# Mutating a minibinder against a DUF1353 domain-containing protein

The target is a DUF1353 domain-containing protein from Verrucomicrobiae: MEQPDIRPVLTRGGWSYRLNSPYFYEWEKHGVRRRLRIAAGFEYDGASAPRLLWTLTGIERDGLQRAGALVHDVMYRHEGRLPAGMQEVWSEGHQEWEPMPEVLWTRAEADALFCRMLREAGVSMLKRRMMYRGVRMFGWRFWKGEGTVTRS

The starting design is a 69-residue minibinder: MKLSPRARRALRRIHRFFFPDDADNPEAEEEFGRHLVRRLIKQGKARTPSEAMEFVFRLWRRELRLAAQ

Predicted structure:
């Protein structure tokens, strides 16, 4: 799998990471090729998981396994409601990627994707299982919506 | 490794949280504890194994408290 091309950006809340070019993550489901298309300029900081998990696992949000952090933040920021065109499907007839309408992901599906992307990036079973269990138990607080639990 | 009774209880709770299917495996619990201790001492978060486990327990308890709000 490829990792996103990013640059650091310092904010009031600390370091964020901004995409220099679009990032694509491809998978296949029931013989149909699909991909996420995340636009250049998107910023992420790993806020979709508690800081405890980054500390205990040692997974770096901007490191060699960063794609999972990017995509997990995308899912959480959108509450799994991916806007039209963010997910694409391969058309065998046209031999091109075609934009899908709005696609709905559950938090469970987003967390499972996170774990899968960490595995594909070579993160050990111990580290990725800690992260997965942690976001399953604590992640609902960061799943974006009006009145989110990110306020103290 | 040597842990105070409080740190040992913390390790068991945290291990059970992350690995519920392996909760009654003392060898797995110990290996998990060694992993956390090594990482936290390397990061400068603790000087001893008991301090490391107590640090993790405090952070973990805080996350649980925030999740209940």
């Amino acid at each position: 799998m490829e990792q996103p091309d990013i640059r650091p950006v310092l904010t009031r809340g600390g370091w964020s990471y901004r995409l220099n070019s679009p990032y694509f993550y491809e998978w296949e489901k029931h013989g149909v090729r699909r991909r996420l298309r995340i636009a250049a300029g998107f910023e992420y900081d790993g806020a979709s998981a508690p800081r405890l998990l980054w500390t205990l696992t040692g997974i770096e949000r901007d490191g060699l396994q960063r794609a999972g952090a990017l995509v997990h933040d995308v899912m959480y920021r959108h509450e799994g409601r991916l806007p039209a065109g963010m997910q694409e499907v391969w058309s065998e007839g046209h031999q091109e990627w075609e934009p899908m309408p709005e696609v709905l992901w559950t938090r469970a599906e987003a967390d499972a994707l996170f774990c899968r992307m960490l595995r594909e990036a070579g993160v050990s079973m111990l580290k990725r299982r800690m992260m997965y269990r942690g976001v399953r138990m604590f992640g609902w607080r960061f799943w974006k919506g009006e009145g989110t639990v990110t306020r103290s | 490794m040597k842990l105070s009774p409080r740190a040992r209880r913390a390790l068991r709770r945290i291990h059970r949280f992350f690995f519920p299917d392996d909760a009654d495996n003392p060898e797995a619990e110990e290996e998990f504890g060694r992993h956390l201790v090594r990482r936290l001492i390397k990061q400068g978060k603790a000087r001893t194994p008991s301090e490391a486990m107590e640090f993790v327990f405090r952070l973990w308890r805080r996350e649980l408290r925030l999740a209940a709000q």

The site is mostly helical. One target stretch, P50 to G58, offers leucines and backbone hydrogen-bonding groups. Another, L126 to F142, mixes hydrophobic side chains with positively charged ones. The binder meets them with three helices and a loop. All structures and binding effects here are computed, not measured. Each step mutates the baseline, the best design so far, and only improvements carry forward.

Step 1. We change A to E at position 67, in binder helix 3, where alanine rests against target F138. In this model, the mutation appears to leave the binder worse at binding, so alanine stays. Glutamate touches target F138 and W140, and these aromatic neighbours probably compensate poorly for shielding its charge from water.

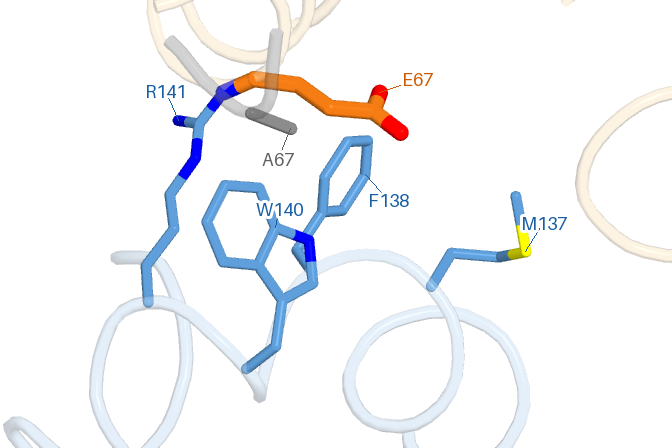
A to E at position 67 near target F138 and W140, with the old side chain gray, the new one orange and target residues blue. These views use one predicted model apiece and draw its polar contacts as dashes; the text goes by what most predictions agree on, which may be fewer bonds.

Step 2. We change R to T at position 39, in helix 2. Arginine contacts target T57 and G58 and lies near target K127. Carrying this mutation, the binder is predicted to improve in binding and becomes the baseline. Threonine only grazes target T55, L56 and G58, while binder E31 gains contact with target L126 and binder H35 with target T57. Relief of repulsion from K127 is a likely reason.

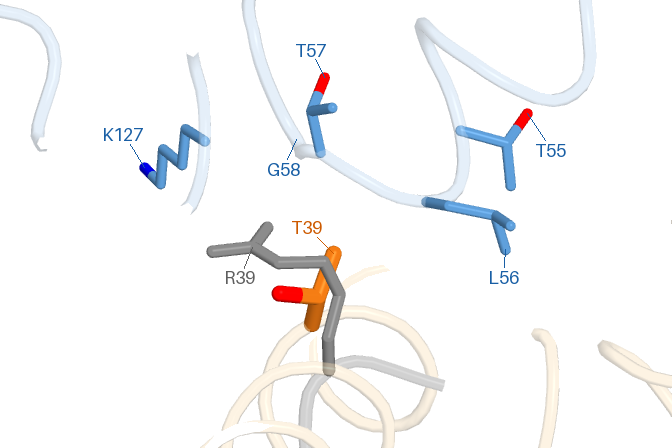
R to T at position 39, with target T55 to G58 and K127.

Step 3. We change F to Y at position 17, in helix 1. Phenylalanine lies against target M137 and F138, and its backbone hydrogen-bonds to target R133. For predicted binding, the mutation is detrimental and is dropped. Tyrosine keeps the hydrogen bond and M137 but loses F138, suggesting that its hydroxyl fits this hydrophobic patch poorly.

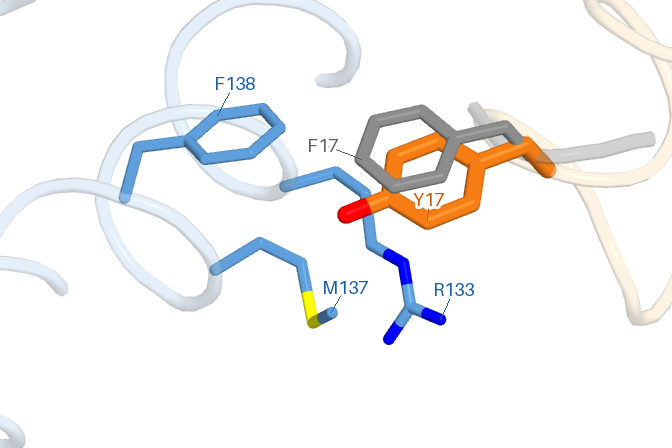
F to Y at position 17, with target R133, M137 and F138.

Step 4. We change F to L at position 19, a loop residue currently touching target L126 and M130. The model suggests better binding, and leucine joins the baseline. It contacts target R129, which also gains a salt bridge with binder D22, while binder P20 meets target R133. Binder E31 and L59 loosen from target L126 and L52, respectively. The smaller side chain may let the loop settle against the arginines.

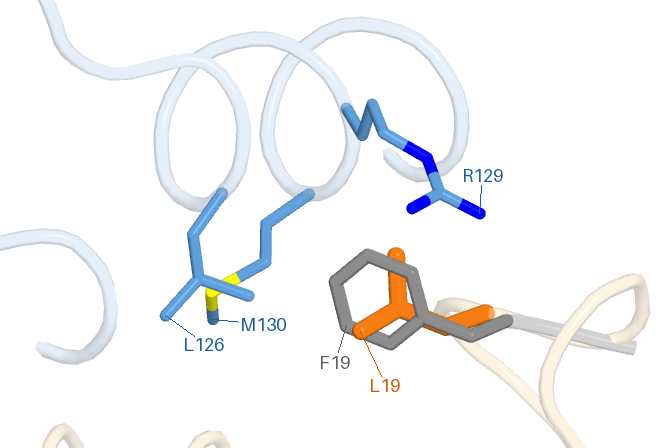
F to L at position 19, with target L126, R129 and M130.

Step 5. We change L to R at position 66, in helix 3, where leucine just brushes target R141. With this mutation, the binder is about unchanged in predicted binding, so leucine stays. Arginine makes equally little contact, perhaps leaving its charge free to point into solvent.

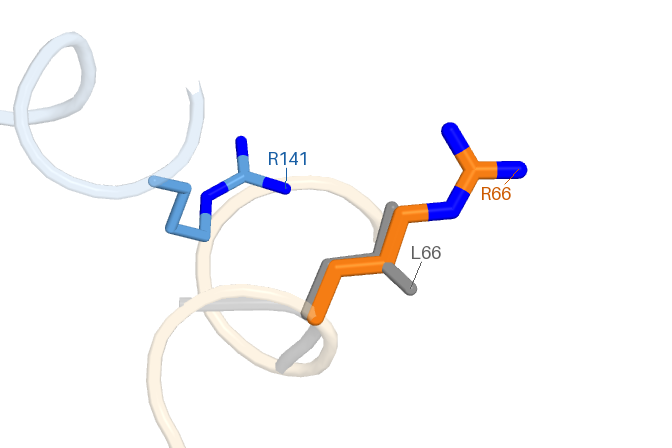
L to R at position 66, beside target R141.

Step 6. We change L to F at position 59, in helix 3, where leucine lightly touches target L52 and T55. The computed effect on binding is detrimental, and the baseline holds. Phenylalanine settles on L52 and the backbone of binder L66 hydrogen-bonds to target R141, but binder E63 loses target P50 and F138. The ring seems to gain contact at a neighbour's expense.

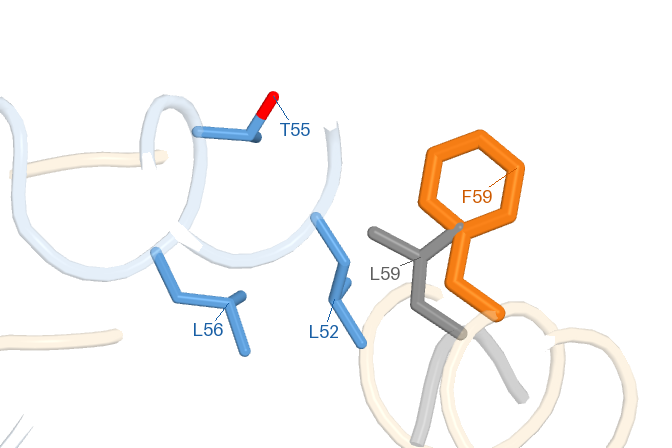
L to F at position 59, with target L52, T55 and L56.

Step 7. We change L to W at position 19, where the loop's leucine leans on target R129. In this model, the binder appears far worse at binding, so leucine remains. Tryptophan reaches target L126 and R129, and binder L59 regains target L52, but binder D22 loses its salt bridge. The bulky indole may disturb how the loop sits.

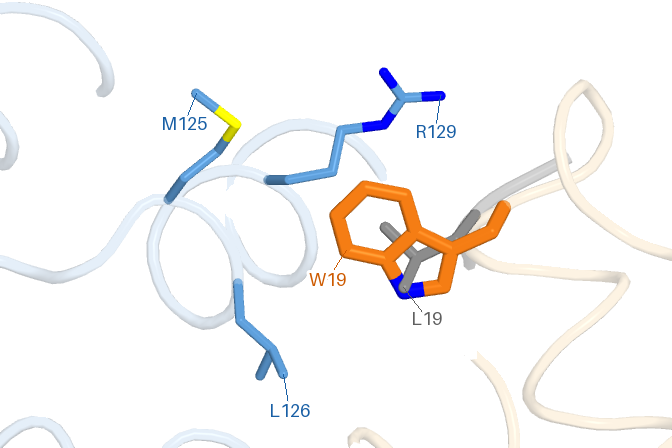
L to W at position 19, with target M125, L126 and R129.

Step 8. We change V to A at position 56, in helix 3, where valine contacts target L56. Carrying alanine, the binder is improved in predicted binding and becomes the baseline. Alanine scarcely reaches target L56, but binder L40 now meets that residue, and binder L59 engages target L52 and T55. Removing bulk probably lets the neighbours fit more closely.

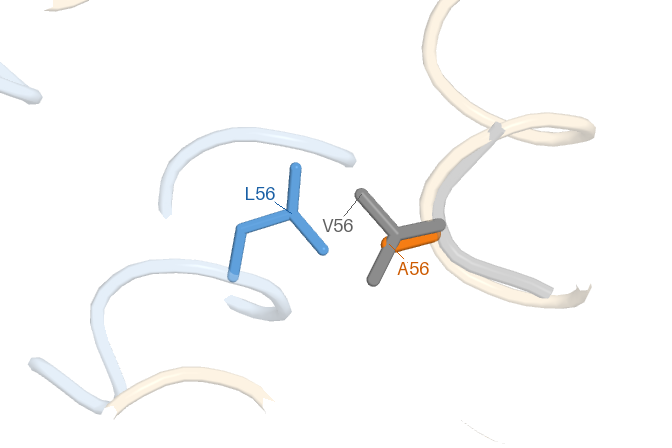
V to A at binder position 56, beside target L56.

Step 9. We change L to F at position 19, restoring the starting residue where leucine touches target R129. For predicted binding, the mutation is roughly neutral, and leucine stays. Phenylalanine contacts target R129 and M130, and binder E31 regains target L126. Binder F18 loses target L56, binder H35 loses target M130, and the D22 salt bridge breaks. Leucine's earlier advantage thus seems to depend on context, and losing that bridge is unlikely to explain step 7 alone.

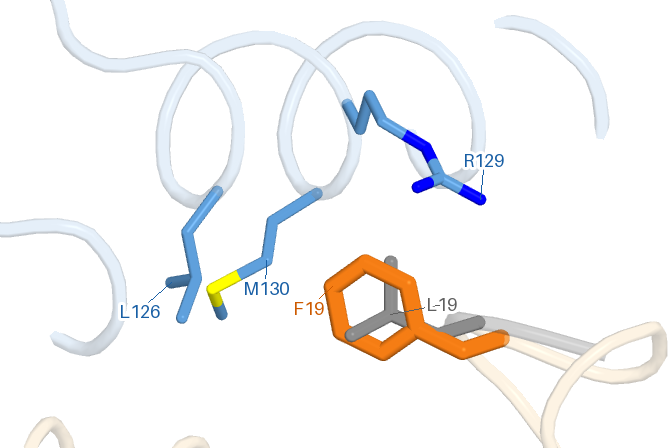
L to F at position 19, with target L126, R129 and M130.

Step 10. We change L to M at position 64, in helix 3, where leucine sits against target F138. Modelled binding appears no better or worse, so the baseline stands. Methionine keeps the contact, suggesting that either hydrophobic side chain serves.

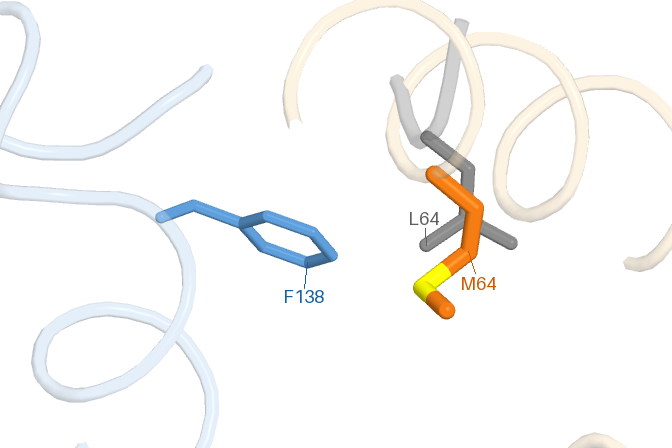
L to M at position 64, beside target F138.

Step 11. We change F to V at position 18, in helix 1, where the ring spans target L53, L56 and M130. With valine, the binder is greatly impaired in predicted binding, and phenylalanine stays. Only the M130 contact survives. Valine is presumably too short to bridge the two stretches of the site.

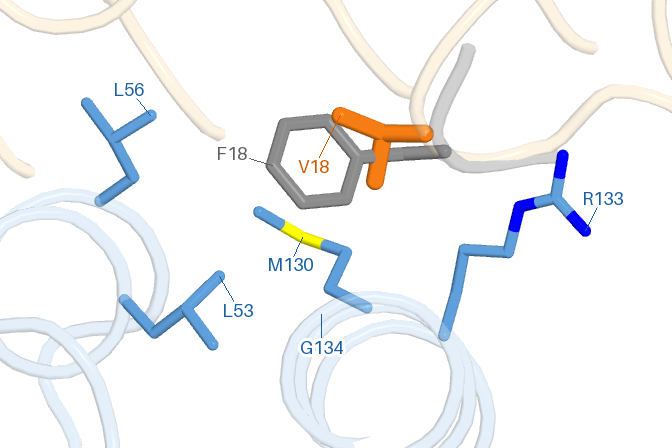
F to V at position 18, with target L53, L56 and M130.

Step 12. We change P to E at position 49, a helix 3 residue with no persistent target contact. The mutation is computed to be about neutral for binding and is not kept. Glutamate also stays clear of the target, which likely explains the tolerance.

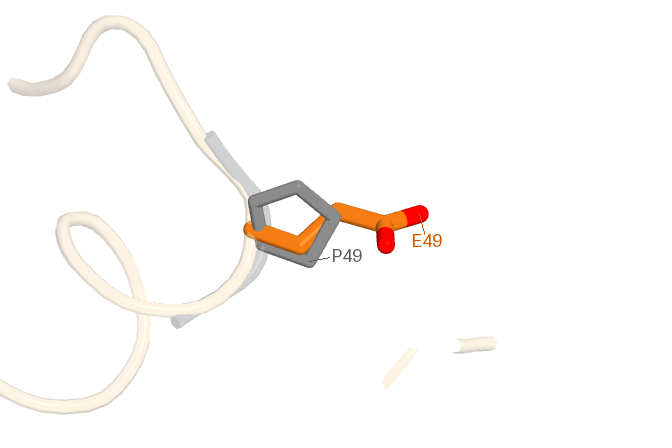
P to E at position 49, with no target residue near enough to draw.

Step 13. We change E to V at position 63, in helix 3. Glutamate lies against target P50, L52 and F138 and forms a salt bridge with target R141. In this model, the mutation leaves binding far worse and is rejected. Valine retains only L52 and F138. Binder H35 and L40 also lose contacts around target L56, although binder L59 and L66 gain some. Glutamate's charge and reach may both matter, but this step cannot separate them.

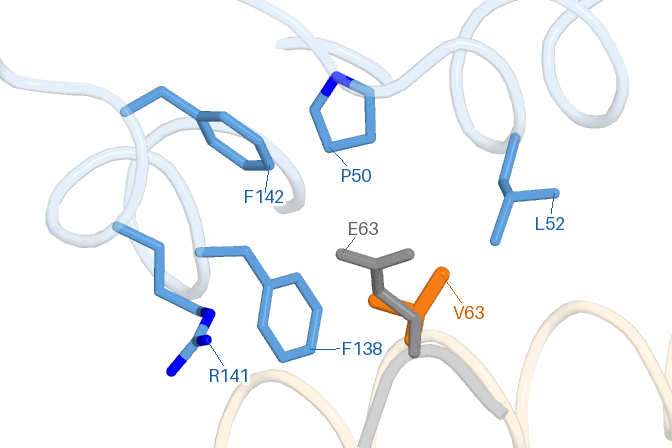
E to V at position 63, with target P50, L52, F138 and R141.

Step 14. We change L to A at position 66, where leucine skims target R141. Carrying alanine, the binder is expected to bind much like the baseline, which stays. Alanine also makes only glancing contact. Together with step 5, this suggests that the side chain contributes little.

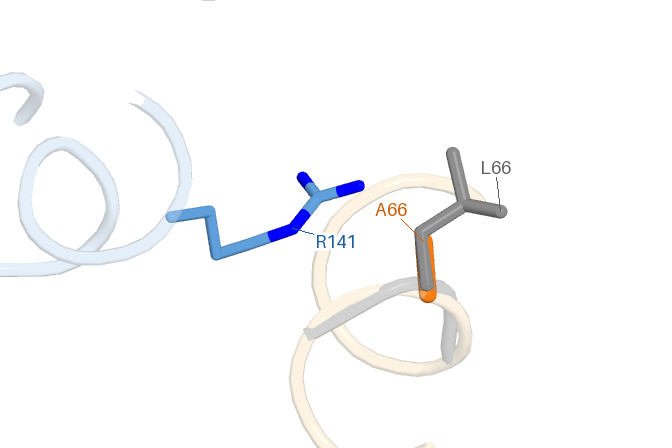
L to A at position 66, beside target R141.

Step 15. We change D to T at position 22, where the loop's aspartate forms a salt bridge with target R129. For predicted binding, this is essentially neutral, and aspartate stays. Threonine makes no lasting contact, but binder D21 takes over the bridge, plausibly compensating.

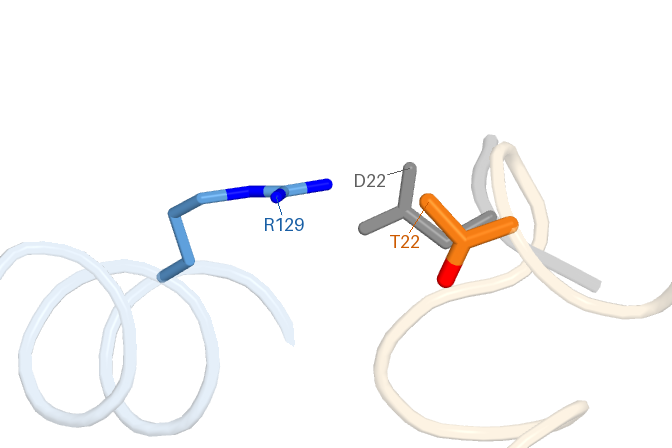
D to T at position 22, beside target R129.

Step 16. We change Q to R at position 43, in helix 2, where glutamine hydrogen-bonds to the backbone of target T55. The model rates binding about the same, so glutamine remains. Arginine instead forms a salt bridge with target E60, apparently an even trade of polar contacts.

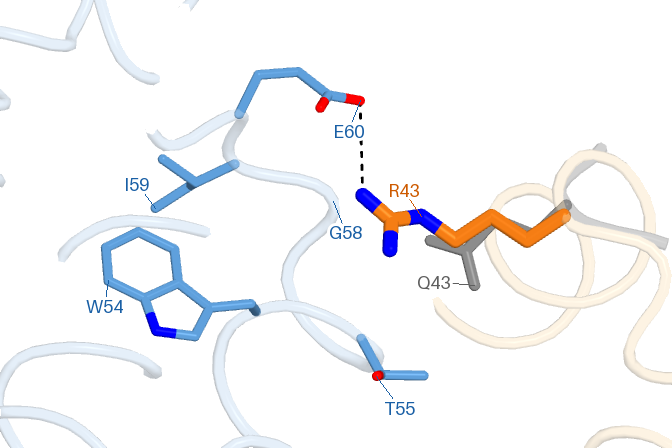
Q to R at position 43, with target T55 and E60.

Step 17. We change E to I at position 31, in helix 2, where glutamate hardly reaches target L126. With isoleucine, the binder is about unchanged in computed binding, and the baseline holds. The contact remains marginal, so the added hydrophobic surface probably goes unused.

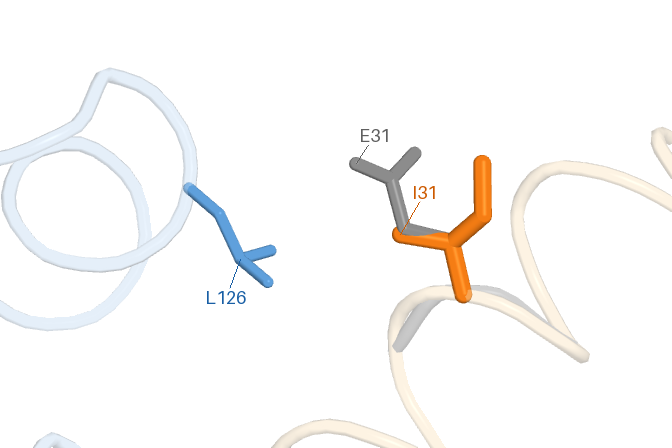
E to I at position 31, beside target L126.

Step 18. We change L to Y at position 40, in helix 2, where leucine rests on target L56. For predicted binding, the mutation is strongly detrimental and is dropped. Tyrosine keeps that contact and hydrogen-bonds to the L56 backbone, while binder F32 gains target L126. However, binder H35 loses its own bond to that backbone and its contacts with target T57 and M130. The larger ring appears to displace a well-placed histidine.

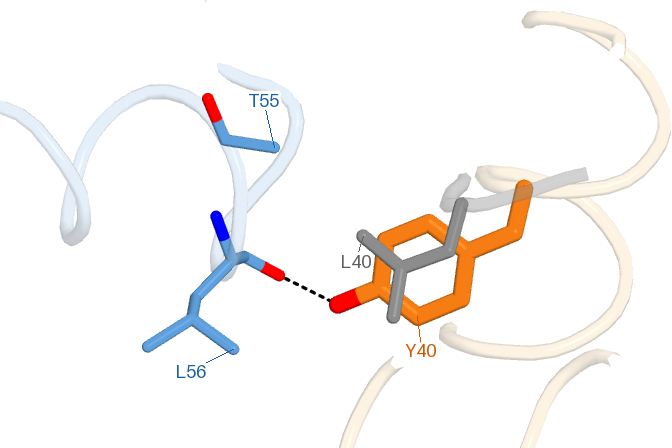
L to Y at position 40, with target T55 and L56.

Step 19. We change L to F at position 59 again, now that leucine sits against target L52 and T55. In this model, the binder appears far worse at binding, so leucine stays. Phenylalanine touches target R51, L52, T55 and L56, and binder F18 and W60 gain target L52. Yet binder E63 loses target P50, F138 and, this time, its salt bridge with R141. The closer fit after step 8 may leave less room for a ring.

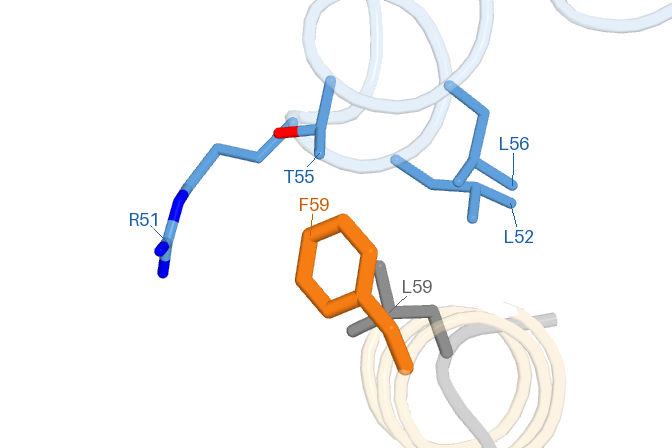
L to F at position 59, with target R51, L52, T55 and L56.

The best design overall is the baseline set in step 8: MKLSPRARRALRRIHRFFLPDDADNPEAEEEFGRHLVRTLIKQGKARTPSEAMEFAFRLWRRELRLAAQ

It combines R to T at position 39, F to L at position 19 and V to A at position 56. It is predicted to bind far better than the start, and its interface is modelled with confidence.

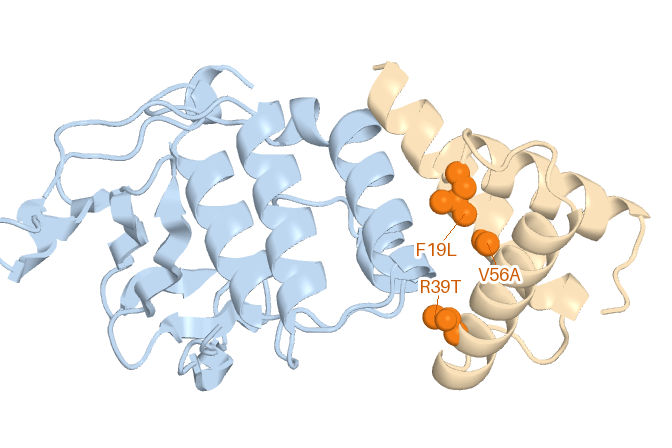
The final complex, with the target pale blue, the binder pale orange and side chains that differ from the start as orange spheres.

The predictions favor a hydrophobic centre with well-placed polar contacts around it. Binder F18 needs the reach to span target L53, L56 and M130, while binder F17 suits target M137 and F138 better than tyrosine does. Glutamate at binder position 63 supplies both packing and a salt bridge to target R141. Binder leucines 36, 40 and 59 cover the target's L52 to L56 patch, alongside binder H35 and its hydrogen bond to the target backbone.

Modest size is favored at several binder positions: alanine at 56, uncharged threonine at 39 and leucine at 19, though phenylalanine does about as well there in the final background. Positions 22, 31, 43, 49, 64 and 66 tolerate the substitutions tried. The predictions argue against arginine at 39 near target K127, glutamate at 67, tryptophan at 19 and aromatic rings at 40 or 59, where new contacts appear to cost more valuable ones nearby.